The target is a DUF4097 domain-containing protein from Paenibacillus elgii, possibly just one domain of it.

Target sequence: MLCACTKLQNIQDLWTKQVNIQKSIKPDQIDTIVLDGNNAETVEITQGNSDEILIHLSGNASSKIADGVNVNAETSANTLTLGIHPLDGSENGVTLSDLNLTIQLPEKRWSSIHAKATHGNLHVARIKTDELLLNTSSGSIKTEKLETGKLELTTKYGAALVSSIQGDSIALQTQTGNIEASDFKAKPSPSIQRTVPLN

Starting nanobody, numbered sequentially along the chain: QVQLVESGGGLVQAGGSLRLSCTASGRTIDNYVMAWFRQAPGKEREFLATVSPSGRNTYYMDSVKGRFTISRDKGKNTVYLQMDSLKPEDTAVYYCTALGDPDEESEYWGQGTQVTVSS

Predicted starting complex, target first:
């Protein structure tokens, strides 16, 4: 009897909880976005239909940390800095987080968008910006329908995929994985940089 | 410290199948992207595939896409590589690892398991 209850309590320690956090931020004078996706499985940045920046963090997290999961947003000068909190769920006994981060931006030309994910896939679509810098380590980066000045995509263990781009310079780097680029309408671009080690 | 132990290697005829396992101890690998690599004698280590912490996102190199399947069982702290349609060129020592932050090598490697594919 008590043994069955003890095993049930151990099972409950492994349960996950749904996370569903939504925020909206008035863009005001913001022209630069810095996003740390942390351990999110996916990070998506797209043009939305709202005149506000819409942020949606959804998925599942360990019951131990789920109530503390949030998106930190700080504005300094013209820069909005976004990050998922807590940064890491790597402490002993913590069950894996399965989180997806979606950012919908108002239609306008941004000065700079810098997005990082450590272990997740990055997807950016329908964005106009002078500079777009995308970095992950253990995921793929996919972009489409962009108007940029400078585009840099860097990953290590994943693909870097670009389609339907208007831009001045494009640099795509992966240590392993495919680099694919198509449908460019570039002004004279001095370089498309590719780094694919022989495997 | 994570200790990774690969198993399931062996000798198999071309066209055959093997399933490799990699079990972690010391601490959980639930929050890591897990990967498989292989190294044939005299060759550089070759990246093969990754699986996300949730198990839902995978990536494969072209050399193994369609033939190999990476998966994980979070309850058993274990990652798998199902290898089908094996070729003699797949002969190598196979390693699993937990991938680290950008700009770092894999945080941890096991001892590896030998796979030998005969014609």
């Amino acid at each position: 009897m008590l043994c069955a209850c003890t095993k049930l309590q151990n099972i409950q320690d492994l349960w996950t909880k749904q996370v569903n956090i939504q925020k909206s931020i008035k863009p005001d004078q913001i022209d630069t976005i810095v996003l740390d996706g942390n351990n999110a499985e996916t990070v998506e940045i797209t043009q939305g239909n709202s005149d506000e920046i819409l942020i949606h963090l959804s998925g599942n997290a360990s019951s131990k940390i789920a109530d503390g999961v949030n998106v930190n947003a700080e504005t300094s000068a013209n820069t909005l800095t976004l990050g998922i909190h807590p940064l890491d769920g790597s402490e002993n006994g913590v069950t894996l987080s399965d989180l997806n981060l979606t950012i919908q931006l108002p239609e306008k030309r941004w000065s700079s968008i810098h997005a990082k994910a450590t272990h997740g896939n990055l997807h950016v679509a329908r964005i106009k910006t002078d500079e777009l810098l995308l970095n992950t380590s253990s995921g793929s980066i996919k972009t489409e329908k962009l108007e940029t000045g400078k585009l840099e995509l860097t990953t290590k263990y994943g693909a870097a995929l670009v389609s339907s781009i208007q831009g001045d310079s494009i640099a795509l780097q992966t240590q392993t994985g495919n680099i694919e680029a198509s449908d460019f309408k570039a002004k004279p671009s001095p370089s498309i940089q590719r780094t694919v080690p022989l495997n | 410290q994570v200790q990774l132990v690969e198993s399931g290697g062996g000798l198999v005829q071309a066209g055959g199948s093997l399933r490799l396992s990699c079990t972690a101890s010391g601490r959980t690998i639930d929050n890591y992207v897990m990967a498989w690599f292989r190294q044939a004698p005299g060759k550089e280590r070759e990246f093969l595939a990754t699986v996300s912490p949730s198990g839902r996102n995978t990536y494969y190199m072209d050399s193994v896409k369609g033939r190999f399947t990476i998966s994980r069982d979070k309850g058993k702290n274990t990652v798998y590589l199902q290898m089908d349609s094996l070729k003699p060129e797949d002969t190598a020592v196979y390693y699993c690892t937990a991938l680290g932050d950008p700009d770092e090598e894999s945080e941890y490697w096991g001892q590896g398991t030998q796979v030998t594919v005969s014609s």

All the structures and changes in binding here come from prediction, and none has been measured.

## Mutant 1: E105G

The short version for E105G: no change in binding is expected. The mutation removes an acidic side chain from CDR3 and makes the loop more flexible. The starting nanobody cannot be placed on the target with any confidence, and neither can the mutant, so there are no reliable contacts to compare. The starting design remains the running best.

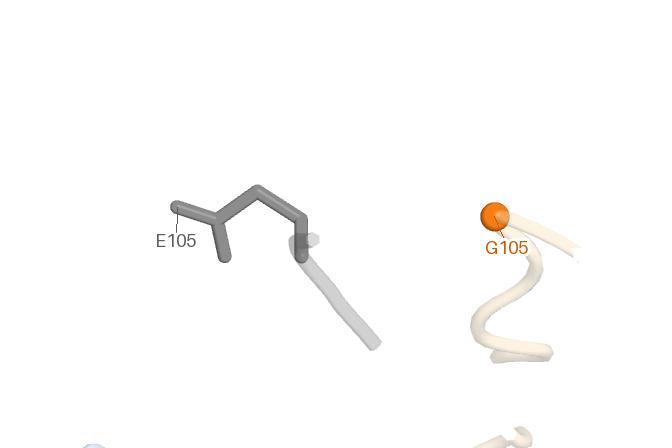
E105G, with the old binder laid onto the new pose and no target residue near enough to draw; close-ups show the old side chain in gray, the new one in orange and target residues in blue. Dashes in these pictures mark polar contacts in a single prediction; a bond that most other predictions lack is treated as absent in the text.

## Mutant 2: P53R

Carrying P53R, the binder is predicted to bind far better than the running best. With proline at this CDR2 position there is no dependable binding mode. With arginine one appears, in which R53 hydrogen-bonds to the backbone of target N39 and lies against target H119, both in loops.

Arginine has the reach and the hydrogen-bond donors that proline lacks, and it may be what pins CDR2 in place. Removing the proline ring could also let the loop change shape. P53R is carried forward.

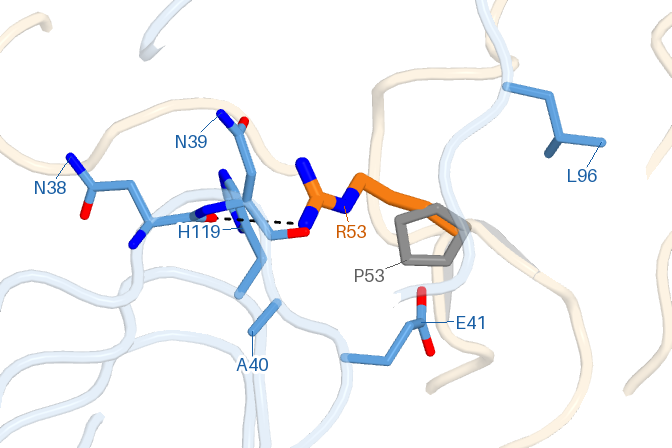
P53R beside target N38, N39, E41 and H119.

## Mutant 3: S54K/L99R

The thing to know about S54K/L99R is that it is predicted to weaken the interaction severely. In the running best, S54 in CDR2 hydrogen-bonds to target E41 through both backbone and side chain, and rests against target D98. L99 in CDR3 packs against target Y157. The mutant has no reliable placement at all.

Lysine near acidic residues sounds attractive, but it may be too long for a spot that serine fills, while arginine puts a charge into a hydrophobic contact. Either could be responsible, and neither is kept.

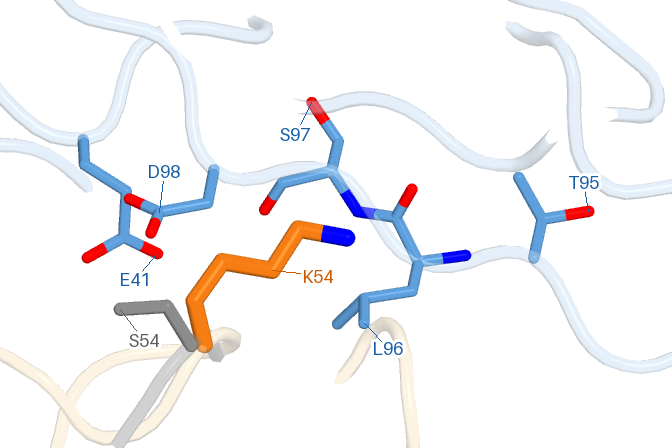
S54K near target E41, S97 and D98, with the mutant laid onto the earlier design's pose.

## Mutant 4: D30N/R56G

D30N/R56G is predicted to be detrimental to binding, relative to the running best. D30 in CDR1 only grazes target V94 and T95, and N30 makes no lasting contact. R56 in CDR2 forms a salt bridge with target D98, which glycine cannot replace.

The salt bridge is the most visible loss, but glycine may also loosen CDR2, and the effect of D30N cannot be separated out. Both mutations are dropped.

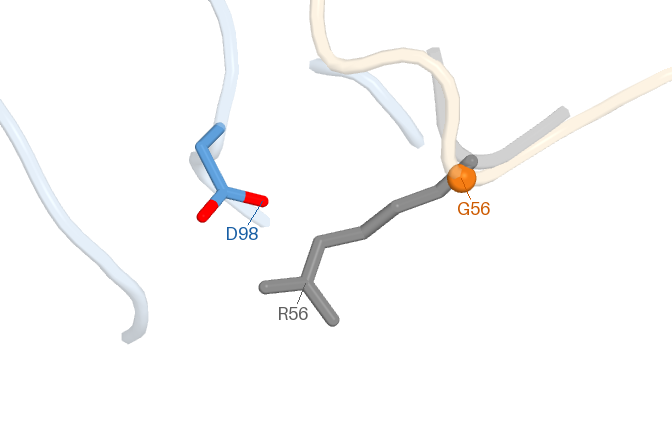
R56G next to target D98.

## Mutant 5: S52D/D101L

The S52D/D101L variant is expected to bind much less strongly. S52 in CDR2 normally hydrogen-bonds to target E41, and D101 in CDR3 sits at the edge of target T118 and H119. With both changed, the model no longer settles on a binding mode.

Aspartate at 52 would face another carboxylate, so repulsion is a reasonable suspect. Leucine at 101 also brings a greasy side chain to a fairly polar patch. The running best is unchanged.

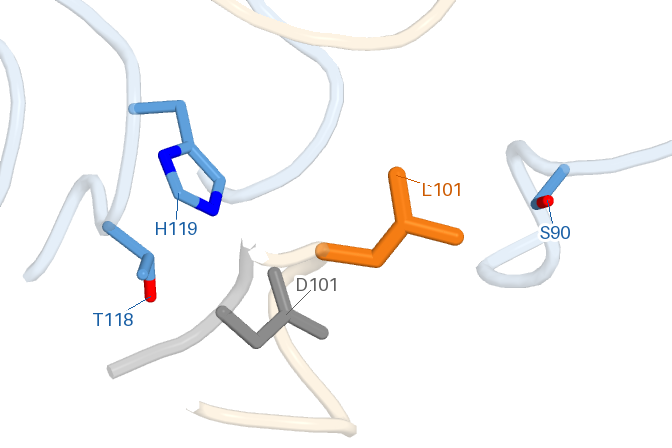
D101L with target S90, T118 and H119.

## Mutant 6: R53V

Here is the call for R53V: predicted binding is sharply down. Arginine's hydrogen bond to the target N39 backbone and its packing on target H119 disappear along with any trustworthy pose.

Valine, like the original proline, is short and has no side-chain donor. That suggests the earlier gain comes from something arginine supplies, and that simply removing proline is not enough. R53 stays.

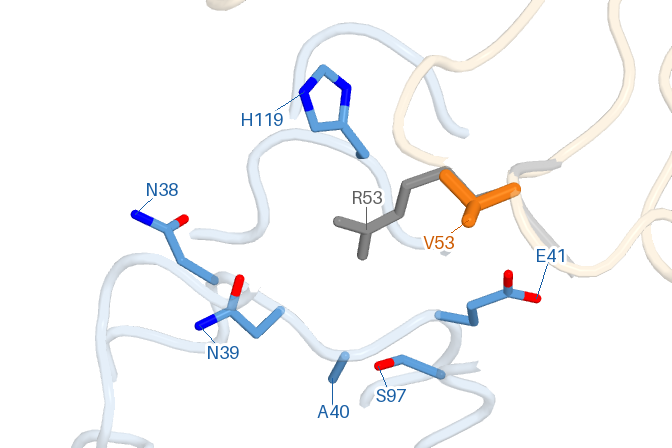
R53V among target N39, E41, S97 and H119.

## Mutant 7: T28N

The short version for T28N: predicted binding is about the same. T28 in CDR1 just brushes target G93, and asparagine has no persistent contact. Trading one small polar residue for another at the fringe of the interface seems to cost little and add little. The running best keeps T28.

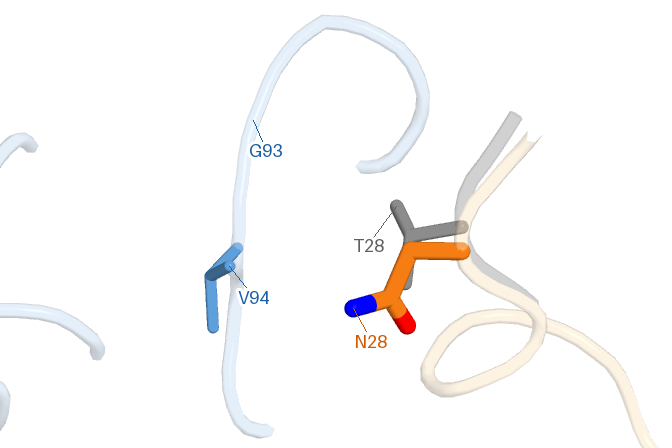
T28N near target G93 and V94.

## Mutant 8: S52K/S54R

Carrying S52K/S54R, the binder is expected to be badly impaired in binding compared with the running best. Both CDR2 serines hydrogen-bond to target E41, and S54 also packs against target D98. With the basic residues in their place, no convincing complex forms in the model.

On charge alone, this pair should suit the acidic patch. A plausible reading is that CDR2 sits so close to E41 that size and hydrogen-bond geometry matter more. The two mutations are not tested apart, and both serines stay.

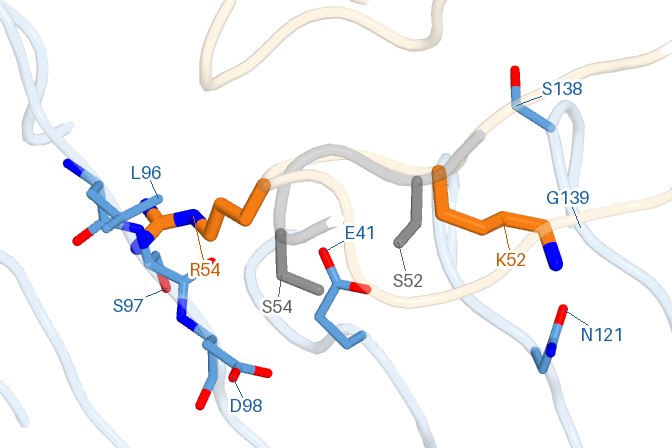
S52K/S54R around target E41, D98, N121 and S138, with the mutant laid onto the earlier design's pose.

## Mutant 9: E107D

The thing to know about E107D is that it strengthens the predicted interaction with the target. E107 in CDR3 makes a salt bridge with target K156 and a hydrogen bond to target Y157, whereas the shorter aspartate hardly reaches either. Elsewhere in CDR3, D101 takes over from P102 in packing against target T118.

The contacts don't explain the gain, since good-looking polar interactions are lost. The loop may be settling into a better position, but that is a guess. E107D joins P53R in the running best.

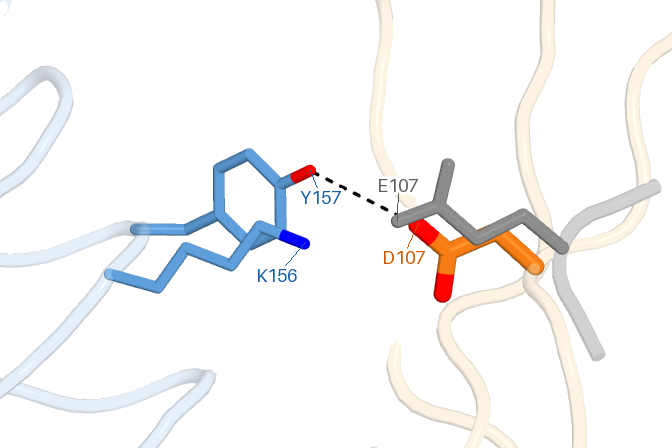
E107D beside target K156 and Y157.

## Mutant 10: S54P/R56Y

S54P/R56Y is expected to hurt binding, relative to the running best. P54 still packs against target E41 and D98, but serine's hydrogen bonds to E41 are gone, as proline has neither a hydroxyl nor a backbone NH. Y56 leans on target D98 without the salt bridge that arginine makes.

CDR2 thus stays in contact but trades polar pairing for plain packing, which probably suits carboxylates poorly. How the loss divides between the mutations is unknown, and neither goes forward.

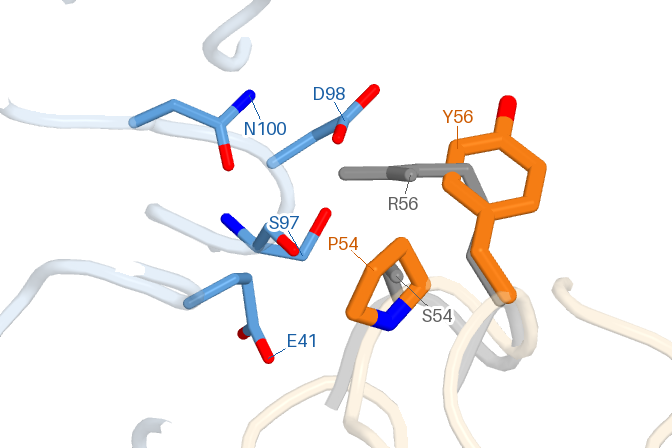
S54P/R56Y with target E41, S97, D98 and N100.

## Mutant 11: D30G/T50F

The D30G/T50F variant is predicted to bind more strongly than the running best. In CDR1, a faint contact between D30 and target T95 disappears with glycine. In CDR2, T50 scarcely reaches target Y157, while F50 packs against target S138, G139 and Y157. Further along the loop, S54 now packs on target E41, and R56 gains a hydrogen bond to target N100.

A phenyl ring is well suited to covering a tyrosine and the flat surface that serine and glycine leave. That makes F50 the easier explanation, although G30 may contribute. Both mutations enter the running best.

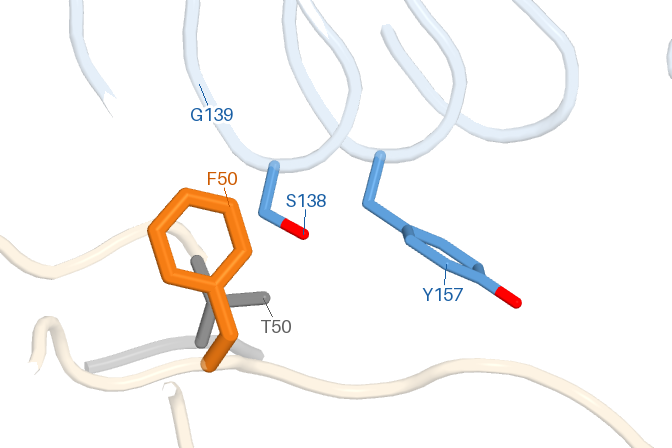
T50F against target S138, G139 and Y157.

## Mutant 12: R56K

Here is the call for R56K: predicted binding is flat. Lysine keeps the salt bridge with target D98 and packs against that residue, but gives up arginine's hydrogen bond to target N100. That hydrogen bond appears to be dispensable, or else the added packing makes up for it. With nothing gained, R56 stays.

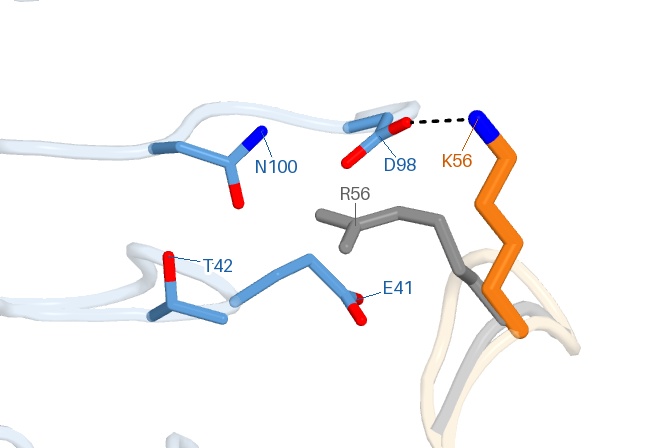
R56K near target E41, D98 and N100.

## Mutant 13: G100Y

The short version for G100Y: worse predicted binding. The binder's G100, in CDR3, makes only glancing contact with target H119. Y100 forms a hydrogen bond to H119 through its backbone, but the ring finds no steady partner.

The new contact doesn't account for the decline. Glycine may allow a loop shape that a bulky residue disfavors, which could matter with L99 and D101 touching the target on either side. G100 is retained.

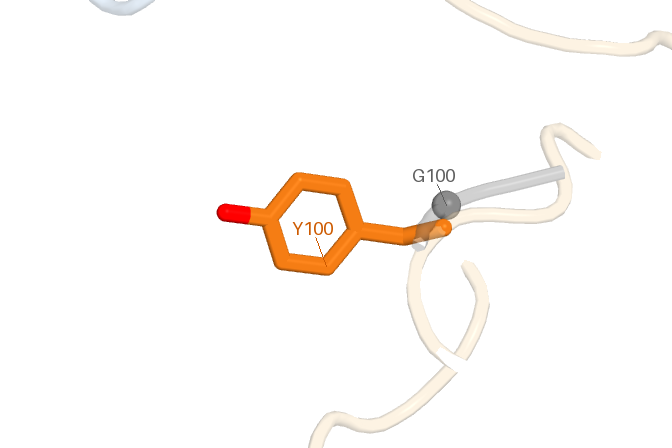
G100Y, with no target residue close enough to be drawn.

## Mutant 14: T28N

Carrying T28N, this time on the updated background, the binder is predicted to be essentially unchanged in binding. T28 now lightly touches target V94, and N28 packs against it more fully. The closer contact brings no clear benefit, which fits this part of CDR1 being peripheral. The mutation is left out.

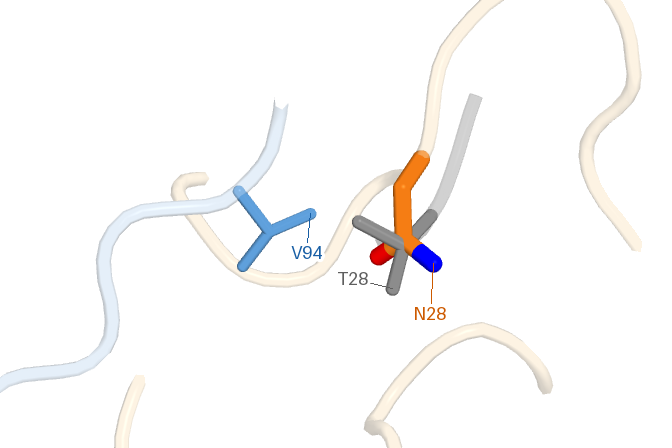
T28N next to target V94.

## Mutant 15: V33H

The thing to know about V33H is that it is expected to weaken the interaction greatly. V33 in CDR1 nestles against target H119 and S138. Histidine still packs on H119 and adds a hydrogen bond to its backbone, but loses S138. The backbone hydrogen bond from binder R53 to target E41 goes too.

The larger, polar ring probably fits badly in a space that suits valine, and disturbs the neighboring CDR2. A new hydrogen bond seems poor compensation for that. V33 stays.

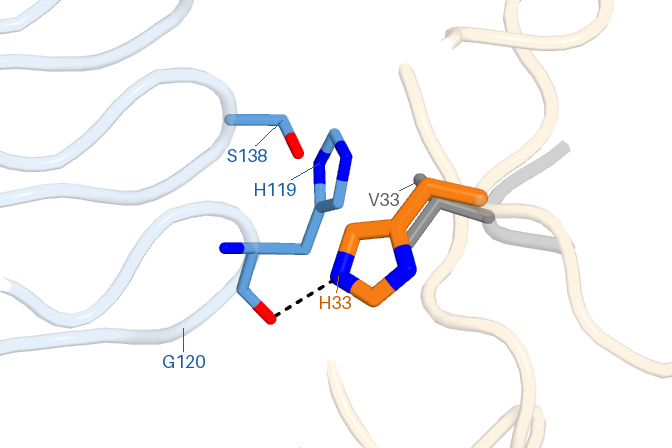
V33H with target H119, G120 and S138.

## Mutant 16: F50T/R56G

F50T/R56G is predicted to be unfavorable for binding, relative to the running best. Restoring threonine at 50 replaces the packing on target S138, G139 and Y157 with a marginal touch on Y157. Glycine at 56 loses the salt bridge with target D98 and the hydrogen bond to target N100.

This is consistent with F50 being useful, but R56G also appears in mutant 4, which declines as well, so the ring's contribution is not isolated. Both mutations are discarded.

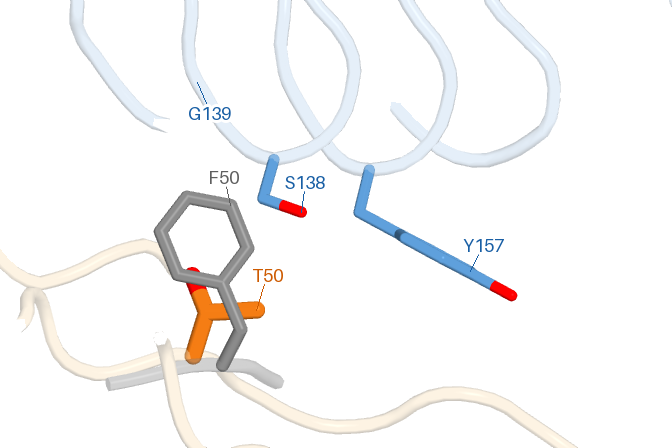
F50T beside target S138, G139 and Y157.

## Mutant 17: R56S

The R56S variant is expected to bind about as strongly as the running best. Serine only skims target E41 and D98, with no salt bridge to D98 and no hydrogen bond to target N100.

This single mutation suggests that a positive charge at 56 is optional, at least on this background. The declines with R56G and R56Y therefore cannot simply be blamed on the missing salt bridge. They may come from the accompanying mutations, or from what glycine and tyrosine do to the loop. The running best keeps R56.

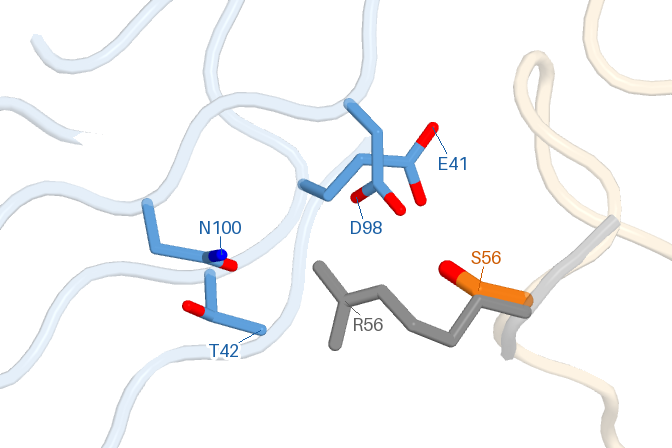
R56S near target E41, T42, D98 and N100.

## Mutant 18: S54E

Here is the call for S54E: predicted binding is down by a large margin. Serine's hydrogen bonds to target E41 and its packing on E41 and D98 all go, and glutamate lies against target L96 and S97 instead. Binder R53 also loses its backbone hydrogen bond to E41.

A longer, negative side chain between two target carboxylates plausibly pushes CDR2 out of position. Lysine, arginine and proline at 54 also accompany losses, though only in double mutants, so the common thread may be the loss of serine's compact hydrogen bonding. S54 stays.

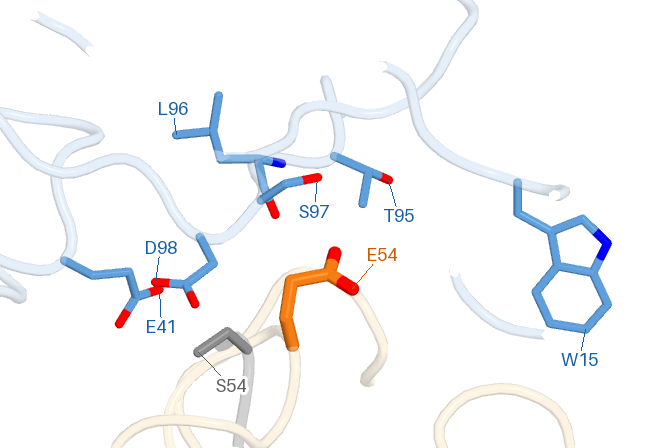
S54E among target E41, L96, S97 and D98.

## What the predictions favor

The best design overall is mutant 11, which carries D30G/T50F/P53R/E107D. It is predicted to bind far better than the starting nanobody, and its interface is modelled with confidence.

Final sequence: QVQLVESGGGLVQAGGSLRLSCTASGRTIGNYVMAWFRQAPGKEREFLAFVSRSGRNTYYMDSVKGRFTISRDKGKNTVYLQMDSLKPEDTAVYYCTALGDPDEESDYWGQGTQVTVSS

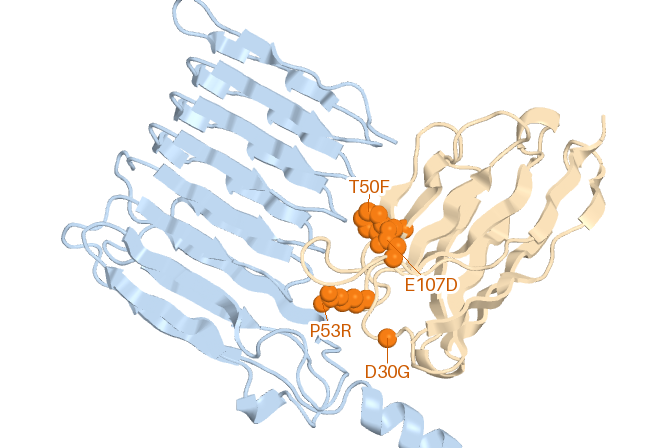
The final complex, with the target in pale blue, the binder in pale orange and the side chains that differ from the start as orange spheres.

The predictions favor a close polar fit between CDR2 and target E41. Binder S52, S54 and N57 hydrogen-bond to it, as does the backbone of R53. Keep 52 and 54 small and able to donate hydrogen bonds, and keep arginine at 53, where it packs on target H119. Compact, hydrophobic V33 suits the neighboring space by target H119 and S138.

Around target Y157, the modelled interface relies on aromatic and hydrophobic side chains: F50, L99, and framework F37 and F47. Binder Y59 extends this patch over target G158, A159 and G177, and M61 covers target T176. In CDR3, D101 and P102 pack on target T118 and S137, and D103 pairs with target K116. Most of these positions are not tested individually. Glycine is favored over tyrosine at 100, and aspartate over glutamate at 107, for reasons the contacts leave open.

There is some freedom at 28, which accepts asparagine, and at 56, which accepts lysine or serine. The changes to avoid are charged or bulky residues at 52 and 54, short nonpolar ones at 53, and histidine at 33. Above all, the predictions favor preserving the fit of CDR2 against E41 over adding a hydrogen bond or a complementary charge.